# Side-chain swaps in a nanobody against a Nitrososphaerota phosphoribosyltransferase domain

The surface this nanobody covered ran across a pair of strands, a loop and neighbouring helices, mixing exposed hydrophobic side chains with charged ones. It belongs to a phosphoribosyltransferase domain-containing protein from unclassified Nitrososphaerota. All structures and outcomes here came from computational prediction, not measurement.

Target: MLADRIDAGIKLAEKLIHLKGQDCVVLGIPRGGIVVGDQVAKSLGCKLDVVISKKINPPGNREYAIGSIMPDGTVHWNYDVSAYLEGDYLEQEIEEKKAAVKDQLKKFRGKSDYNLKEKTVILVDDGIATGATVSVILKWLAKQMSHKVYVATPVVAADVYEEIKKNCDGVVALLIPTFFNAVSQFYEKFNEVEDKEVLNILSRHGN

Starting nanobody: DVQLQASGGGSVQAGGSLRLSCVASQNNFSLEWAGWYRQVPGSQRERVALILLDTIRYAGSVEGRFTISRDNAKNSIYLQMNNLKPEDSAVYYCRARDGNFYWGQGTQVTVSS

Folding the sequences together gives this model.
Amino acid sequence: MLADRIDAGIKLAEKLIHLKGQDCVVLGIPRGGIVVGDQVAKSLGCKLDVVISKKINPPGNREYAIGSIMPDGTVHWNYDVSAYLEGDYLEQEIEEKKAAVKDQLKKFRGKSDYNLKEKTVILVDDGIATGATVSVILKWLAKQMSHKVYVATPVVAADVYEEIKKNCDGVVALLIPTFFNAVSQFYEKFNEVEDKEVLNILSRHGN
Amino acid sequence: DVQLQASGGGSVQAGGSLRLSCVASQNNFSLEWAGWYRQVPGSQRERVALILLDTIRYAGSVEGRFTISRDNAKNSIYLQMNNLKPEDSAVYYCRARDGNFYWGQGTQVTVSS
Repeated sequence: MLADRIDAGIKLAEKLIHLKGQDCVVLGIPRGGIVVGDQVAKSLGCKLDVVISKKINPPGNREYAIGSIMPDGTVHWNYDVSAYLEGDYLEQEIEEKKAAVKDQLKKFRGKSDYNLKEKTVILVDDGIATGATVSVILKWLAKQMSHKVYVATPVVAADVYEEIKKNCDGVVALLIPTFFNAVSQFYEKFNEVEDKEVLNILSRHGN
Repeated sequence: DVQLQASGGGSVQAGGSLRLSCVASQNNFSLEWAGWYRQVPGSQRERVALILLDTIRYAGSVEGRFTISRDNAKNSIYLQMNNLKPEDSAVYYCRARDGNFYWGQGTQVTVSS
């Protein structure tokens, strides 16, 4: 049981201290991943930045994700999407979500481009249940010419942990449960993180 | 930028065959989402064949006669068109997505009776 995101981030940073001294960048997945990533970035003395994806939804269901998209149009599909190939729904949905992720990046970063070439990237979320968001970000990161890519999280589902390991240089976690219903089940305090809090954290890290 | 180069069009008698090729100019171009479209003057482009991941779909009018395939090592997609009919006459375009959608320039297919 993790006390809160700050405590989890401090403990997670202890497992990452061997990366101190490398040219590191922590990429936090908002909103909660920025709180955890803040502690990691402070401990390693490196930059904190934000990375965002958007869900690709089936018609009429905004809670269900059939895939995810990055700002450059990189897509990861969660399922067989053959049911959605008739007409142009899938193309329209993708274009809408590509625009939406660019708009959200402007809100947090003021820009949409990154400079990750030759960096050691540490991708951070507060918990990884299905891995869909992490998977599309890793696919996108594979194009960035980074030195190394790690995934770090306080809690990750065991089957997702095994899948993520195949697509990065290492996965660091505090808890790897076999039974995983929701990220909140592993925290004593799991309050909603506001956009304002994310912006305040990012401003403290500057560049 | 990325260009899709389509080729293989031409004139053929009804019942004949043609094979269209489309090559992406960029190495390691993703062909996860690729397809062939055709257009008759005065009409909108219609999708003839589609690959998305491991799923293949054909327009009903060409099913059983046309075969789409891809070769990721050659950055290419193909359309094998068998038992061609005069109504298959059109300009054929390839289309593929890697971050953005890209269109090839057309290649004319003309089927005479």

Numbering is sequential along each chain, with no antibody scheme. Each variant was built on and compared with the best design so far, called the parent.

## F101D

Phe101 in the binder's CDR3 lay against the target's helical Glu91. Replacing it with aspartate was predicted to weaken binding greatly, and no reliable pose emerged. Losing the ring while putting a negative charge beside a glutamate probably hurt twice over.

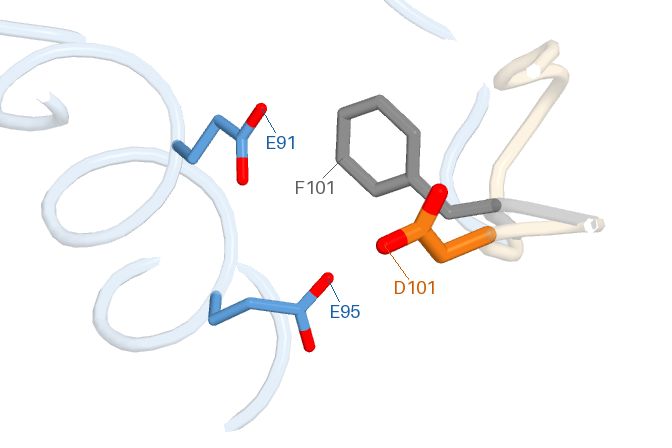
F101D overlaid on the parent's pose near target Glu91 and Glu95, with the old side chain gray, the new one orange and target residues blue. Here and below, any dashes link polar atoms that lie close in one sampled model; some don't hold up in repeat predictions, and the text doesn't count them.

## N100V

Next door, the binder's Asn100 hydrogen-bonded to target Lys98. With valine there, predicted binding was far weaker and the nanobody's placement became uncertain. Valine's side chain cannot accept a hydrogen bond, and its branching may also suit this turn poorly.

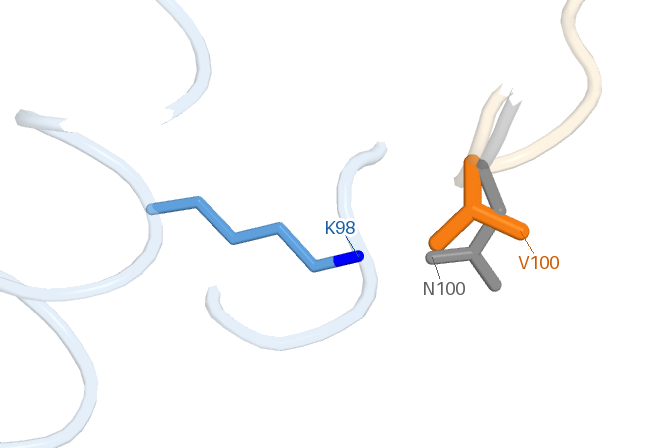
N100V overlaid on the parent's pose beside target Lys98.

## E32Y + W33Y + R97W

In CDR1, Glu32 formed a salt bridge with target Lys139, and Trp33 nestled against target Trp77, Leu90, Glu91 and Ile94. CDR3's Arg97 hydrogen-bonded to the target's Gly73 backbone. The combination was predicted to be strongly deleterious, leaving no trustworthy complex. Losing the salt bridge or shrinking the central ring could have been responsible, but this variant could not separate the swaps.

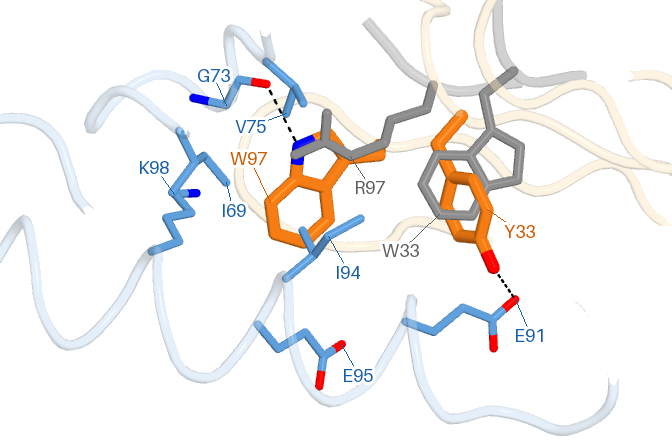
R97W and W33Y with target Ile69, Gly73, Val75, Glu91, Ile94, Glu95 and Lys98.

## R97K

This swap kept the charge of binder Arg97, the partner of target Gly73. The variant was expected to be a much weaker binder, and it did not dock convincingly. Charge alone was evidently insufficient; arginine's flat guanidinium group may have fitted in a way lysine's amine could not.

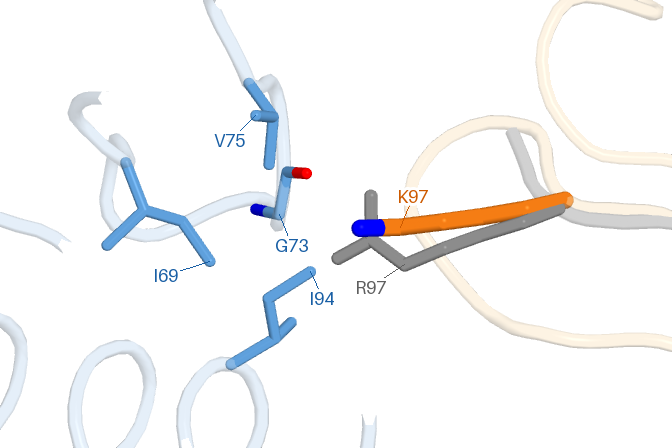
R97K overlaid on the parent's pose near target Ile69, Gly73, Val75 and Ile94.

## L53Y

CDR2's Leu53 rested on Trp77 in a target strand. Tyrosine was predicted to weaken binding sharply, with no dependable pose. The longer, stiffer side chain may not have fitted there.

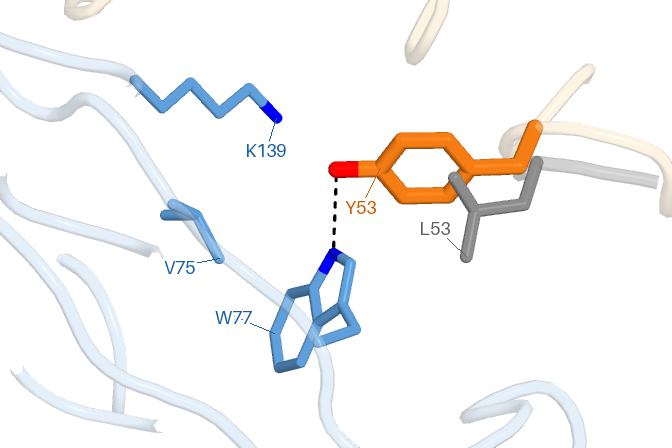
L53Y with target Val75, Trp77 and Lys139.

## R97W

Here tryptophan alone replaced binder Arg97, with its hydrogen bond to the target backbone. Predicted binding was stronger, and this variant became the parent.

Trp97 kept the bond to target Gly73 and spread over that residue, Val75, Ile94, Glu95 and Lys98. Elsewhere, binder Tyr37 and Arg47 gained a hydrogen bond and a salt bridge, respectively, to target Glu91, and binder Thr55 met target Leu85. A flat ring with a hydrogen-bond donor likely suited this partly hydrophobic patch. That also pointed to the CDR1 swaps as the likely trouble in the earlier combination.

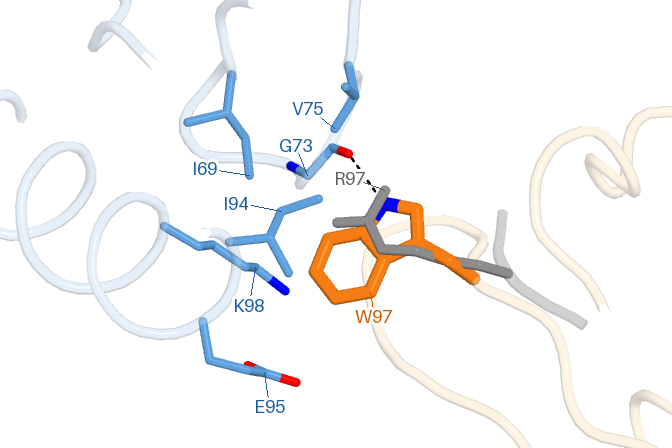
R97W with target Ile69, Gly73, Val75, Ile94, Glu95 and Lys98.

## L52I

Leu52 in CDR2 touched target Trp77, Val81 and Leu85. Its isomer was predicted to be deleterious. Ile52 retained Trp77 and Val81 but lost Leu85, as did binder Thr55. Branching closer to the backbone probably cost the reach needed for that target loop.

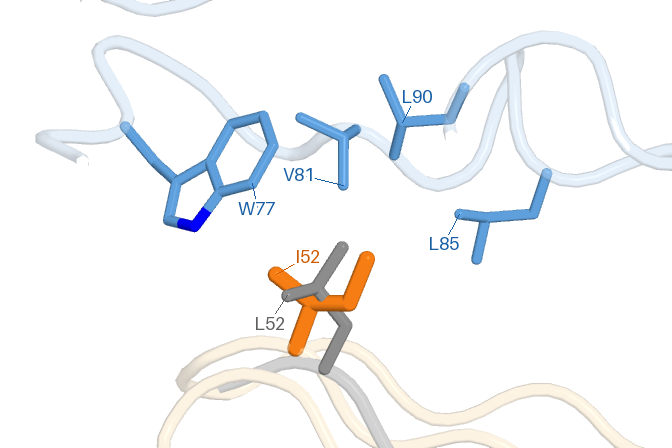
L52I with target Trp77, Val81, Leu85 and Leu90.

## F101V

Valine replaced the binder's Phe101 ring, which still leaned on target Glu91. Predicted binding was much weaker, and no credible arrangement was found. Since valine added no charge, losing the ring's broad surface seemed damaging in itself.

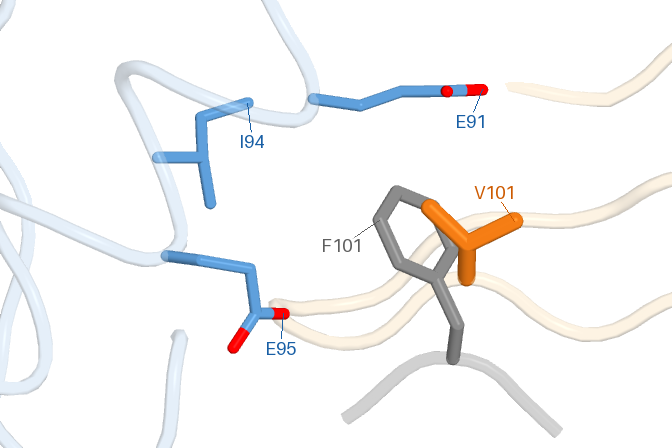
F101V with target Glu91, Ile94 and Glu95.

## T55N

CDR2's Thr55 sat against target Ser82 and Leu85. The asparagine variant was expected to be a stronger binder and took over as parent. Asn55 touched the same residues, so the contacts did not explain the gain.

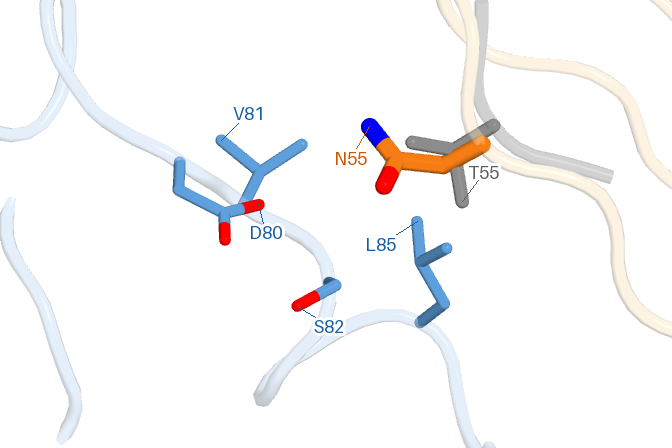
T55N with target Asp80, Val81, Ser82 and Leu85.

## R57N + W97F + F101W

Binder Arg57 hydrogen-bonded to the target's Ser82 backbone, touched Leu85 and formed a salt bridge with Glu86. Binder Trp97 bonded to target Gly73 and covered its surroundings, while binder Phe101 met target Glu91. Together, the swaps were predicted to weaken binding.

Asn57 kept only Leu85, Phe97 kept only Val75 and Ile94, and Trp101 still lay against Glu91. The lost polar bonds were a plausible cause, though no single swap could be blamed.

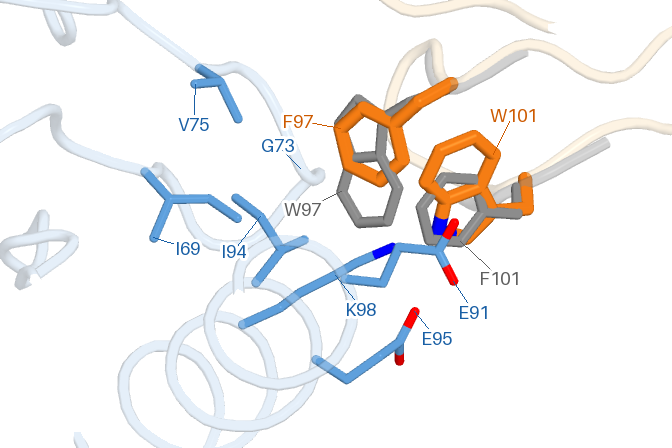
W97F and F101W with target Ile69, Gly73, Val75, Glu91, Ile94, Glu95 and Lys98.

## W97Y

The parent's Trp97 bonded to target Gly73 and contacted Val75, Ile94 and Lys98. Tyrosine was predicted to be neutral, and the parent stayed. Tyr97 gave up Lys98 but preserved the rest, suggesting that either donor-bearing ring could serve.

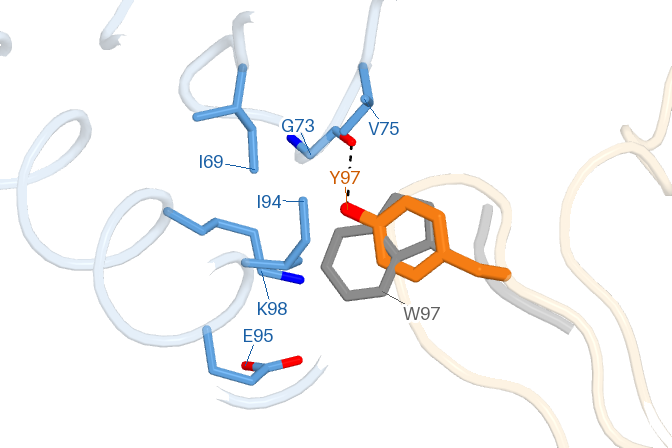
W97Y with target Ile69, Gly73, Val75, Ile94, Glu95 and Lys98.

## F101Y

This swap added a hydroxyl to binder Phe101, beside target Glu91. It was predicted to be severely deleterious, and the binding mode could no longer be assigned with confidence. The contacts offered no explanation. Bulk alone seemed unlikely, since the Trp101 combination had held a pose.

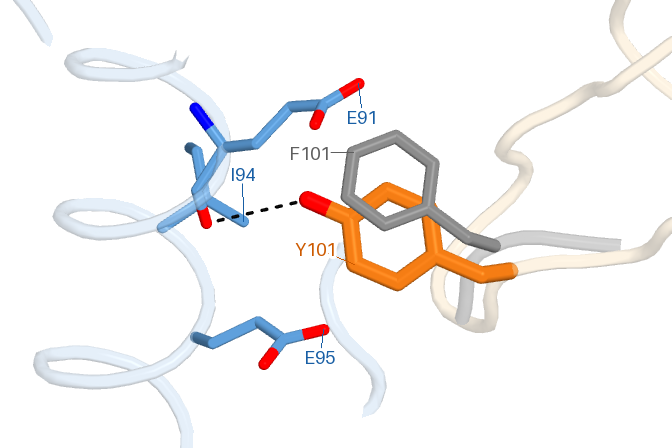
F101Y with target Glu91, Ile94 and Glu95.

## W33D + L52P + R95G

Binder Trp33 and Leu52 covered the hydrophobic area around target Trp77, and CDR3's Arg95 formed a salt bridge with target Glu91. This variant was expected to be a far weaker binder and had no well-defined pose. Charge on a greasy patch, a backbone constrained by proline and a lost salt bridge could each have contributed.

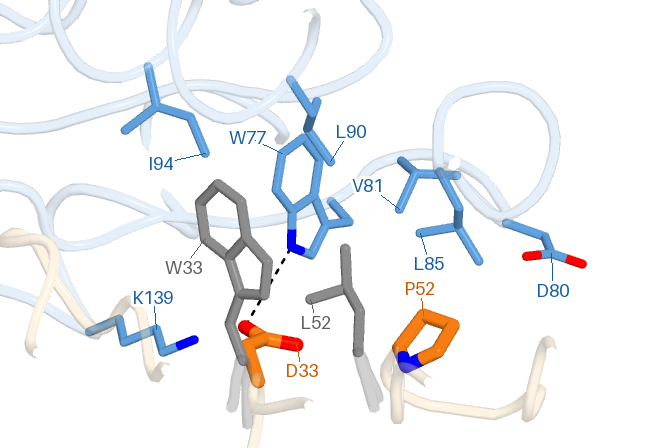
W33D and L52P with target Trp77, Asp80, Val81, Leu85, Leu90, Ile94 and Lys139.

## N55Y + W97Y + N100D

Binder Asn55 touched target Ser82 and Leu85, binder Trp97 occupied the Gly73 patch, and binder Asn100 by now only grazed target Lys98. The combination was predicted to strengthen binding and became the parent.

Tyr55 kept its neighbours and added a hydrogen bond to the target's Tyr79 backbone. Tyr97 held the Gly73 bond, and Asp100 still made little contact with Lys98. Binder Arg95 settled against target Glu91, while binder Tyr37 and Arg47 lost their bonds to it, and Arg47 also released the target's Gly87 backbone.

Because W97Y alone had been neutral, the gain probably involved Tyr55's new bond or Asp100's charge near the lysine, but neither was isolated.

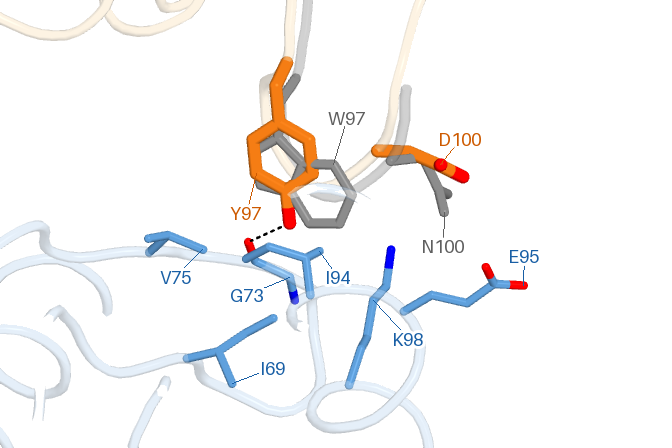
W97Y and N100D with target Ile69, Gly73, Val75, Ile94, Glu95 and Lys98.

## R95L

Binder Arg95 both lay against target Glu91 and paired with its charge. With leucine, predicted binding was weaker. Leu95 made no lasting target contact. Binder Arg47 regained target Glu91 and Gly87, and binder Tyr55 reached target Val81, but these apparently did not make up for the lost arginine.

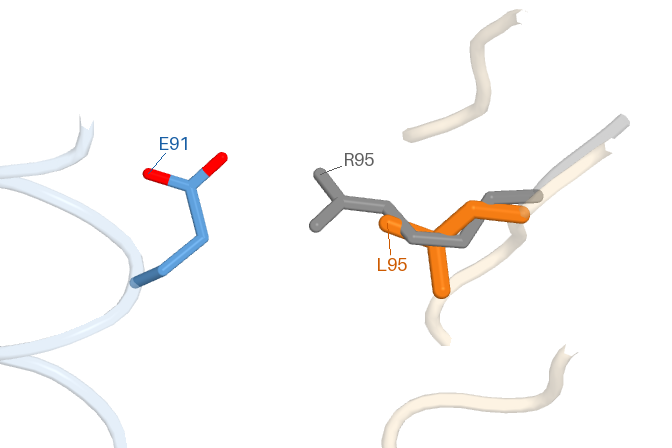
R95L beside target Glu91.

## Y55R

Binder Tyr55 bonded to the target's Tyr79 backbone and rested on Ser82 and Leu85. Arginine was predicted to weaken binding substantially. Arg55 kept Ser82 and formed a salt bridge with target Asp80, but abandoned Tyr79 and Leu85; binder Arg95 also lost its close fit against target Glu91. An exposed ion pair was probably a poor trade for those contacts.

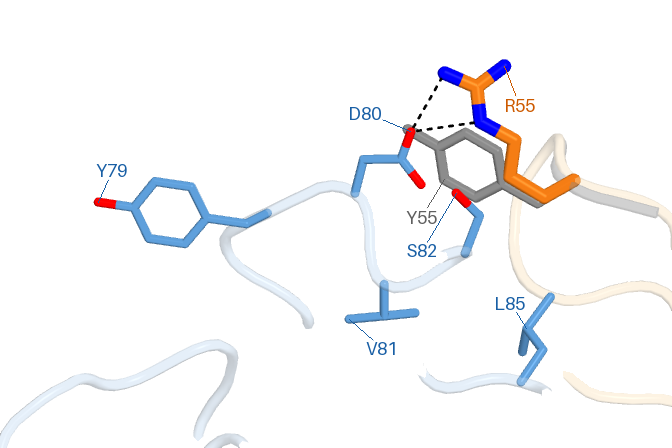
Y55R with target Tyr79, Asp80, Val81, Ser82 and Leu85.

## The best design and what this target wants

The best design carried T55Y + R97Y + N100D relative to the start. Its predicted binding was far stronger, with a confidently modelled interface.

Final nanobody: DVQLQASGGGSVQAGGSLRLSCVASQNNFSLEWAGWYRQVPGSQRERVALILLDYIRYAGSVEGRFTISRDNAKNSIYLQMNNLKPEDSAVYYCRAYDGDFYWGQGTQVTVSS

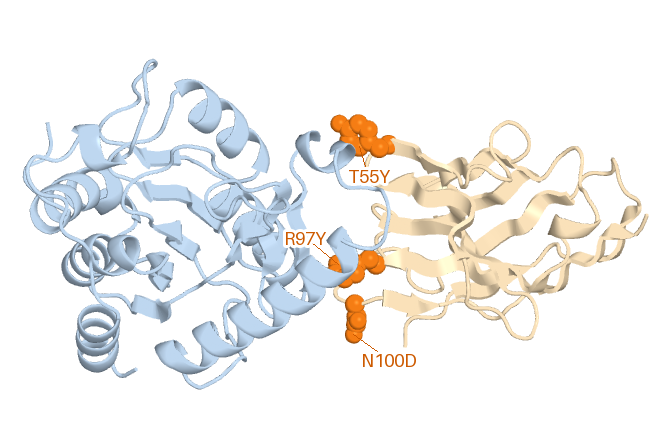
The final complex, with the target pale blue, the binder pale orange and side chains differing from the start as orange spheres.

The predictions favored a hydrophobic centre, with binder Trp33, Leu50, Leu52 and Leu53 covering the area around target Trp77, Leu85, Leu90 and Ile94. Binder position 97 did best with tryptophan or tyrosine, rings able to cover target Val75 and Ile94 while bonding to Gly73. Position 55 favored a neutral polar side chain touching target Leu85, and position 100 accepted asparagine or aspartate.

Around that centre, the preferred design kept binder Arg95 and Phe101 against target Glu91. It also paired binder Arg57 with target Glu86 and binder Glu32 with target Lys139, though neither was changed alone.

The predictions argued against isoleucine at binder position 52, tyrosine at 53, arginine at 55, leucine at 95, lysine at 97, valine at 100, and aspartate, valine or tyrosine at 101. Several of those looked conservative, so on this surface chemical similarity was a poor guide to fit.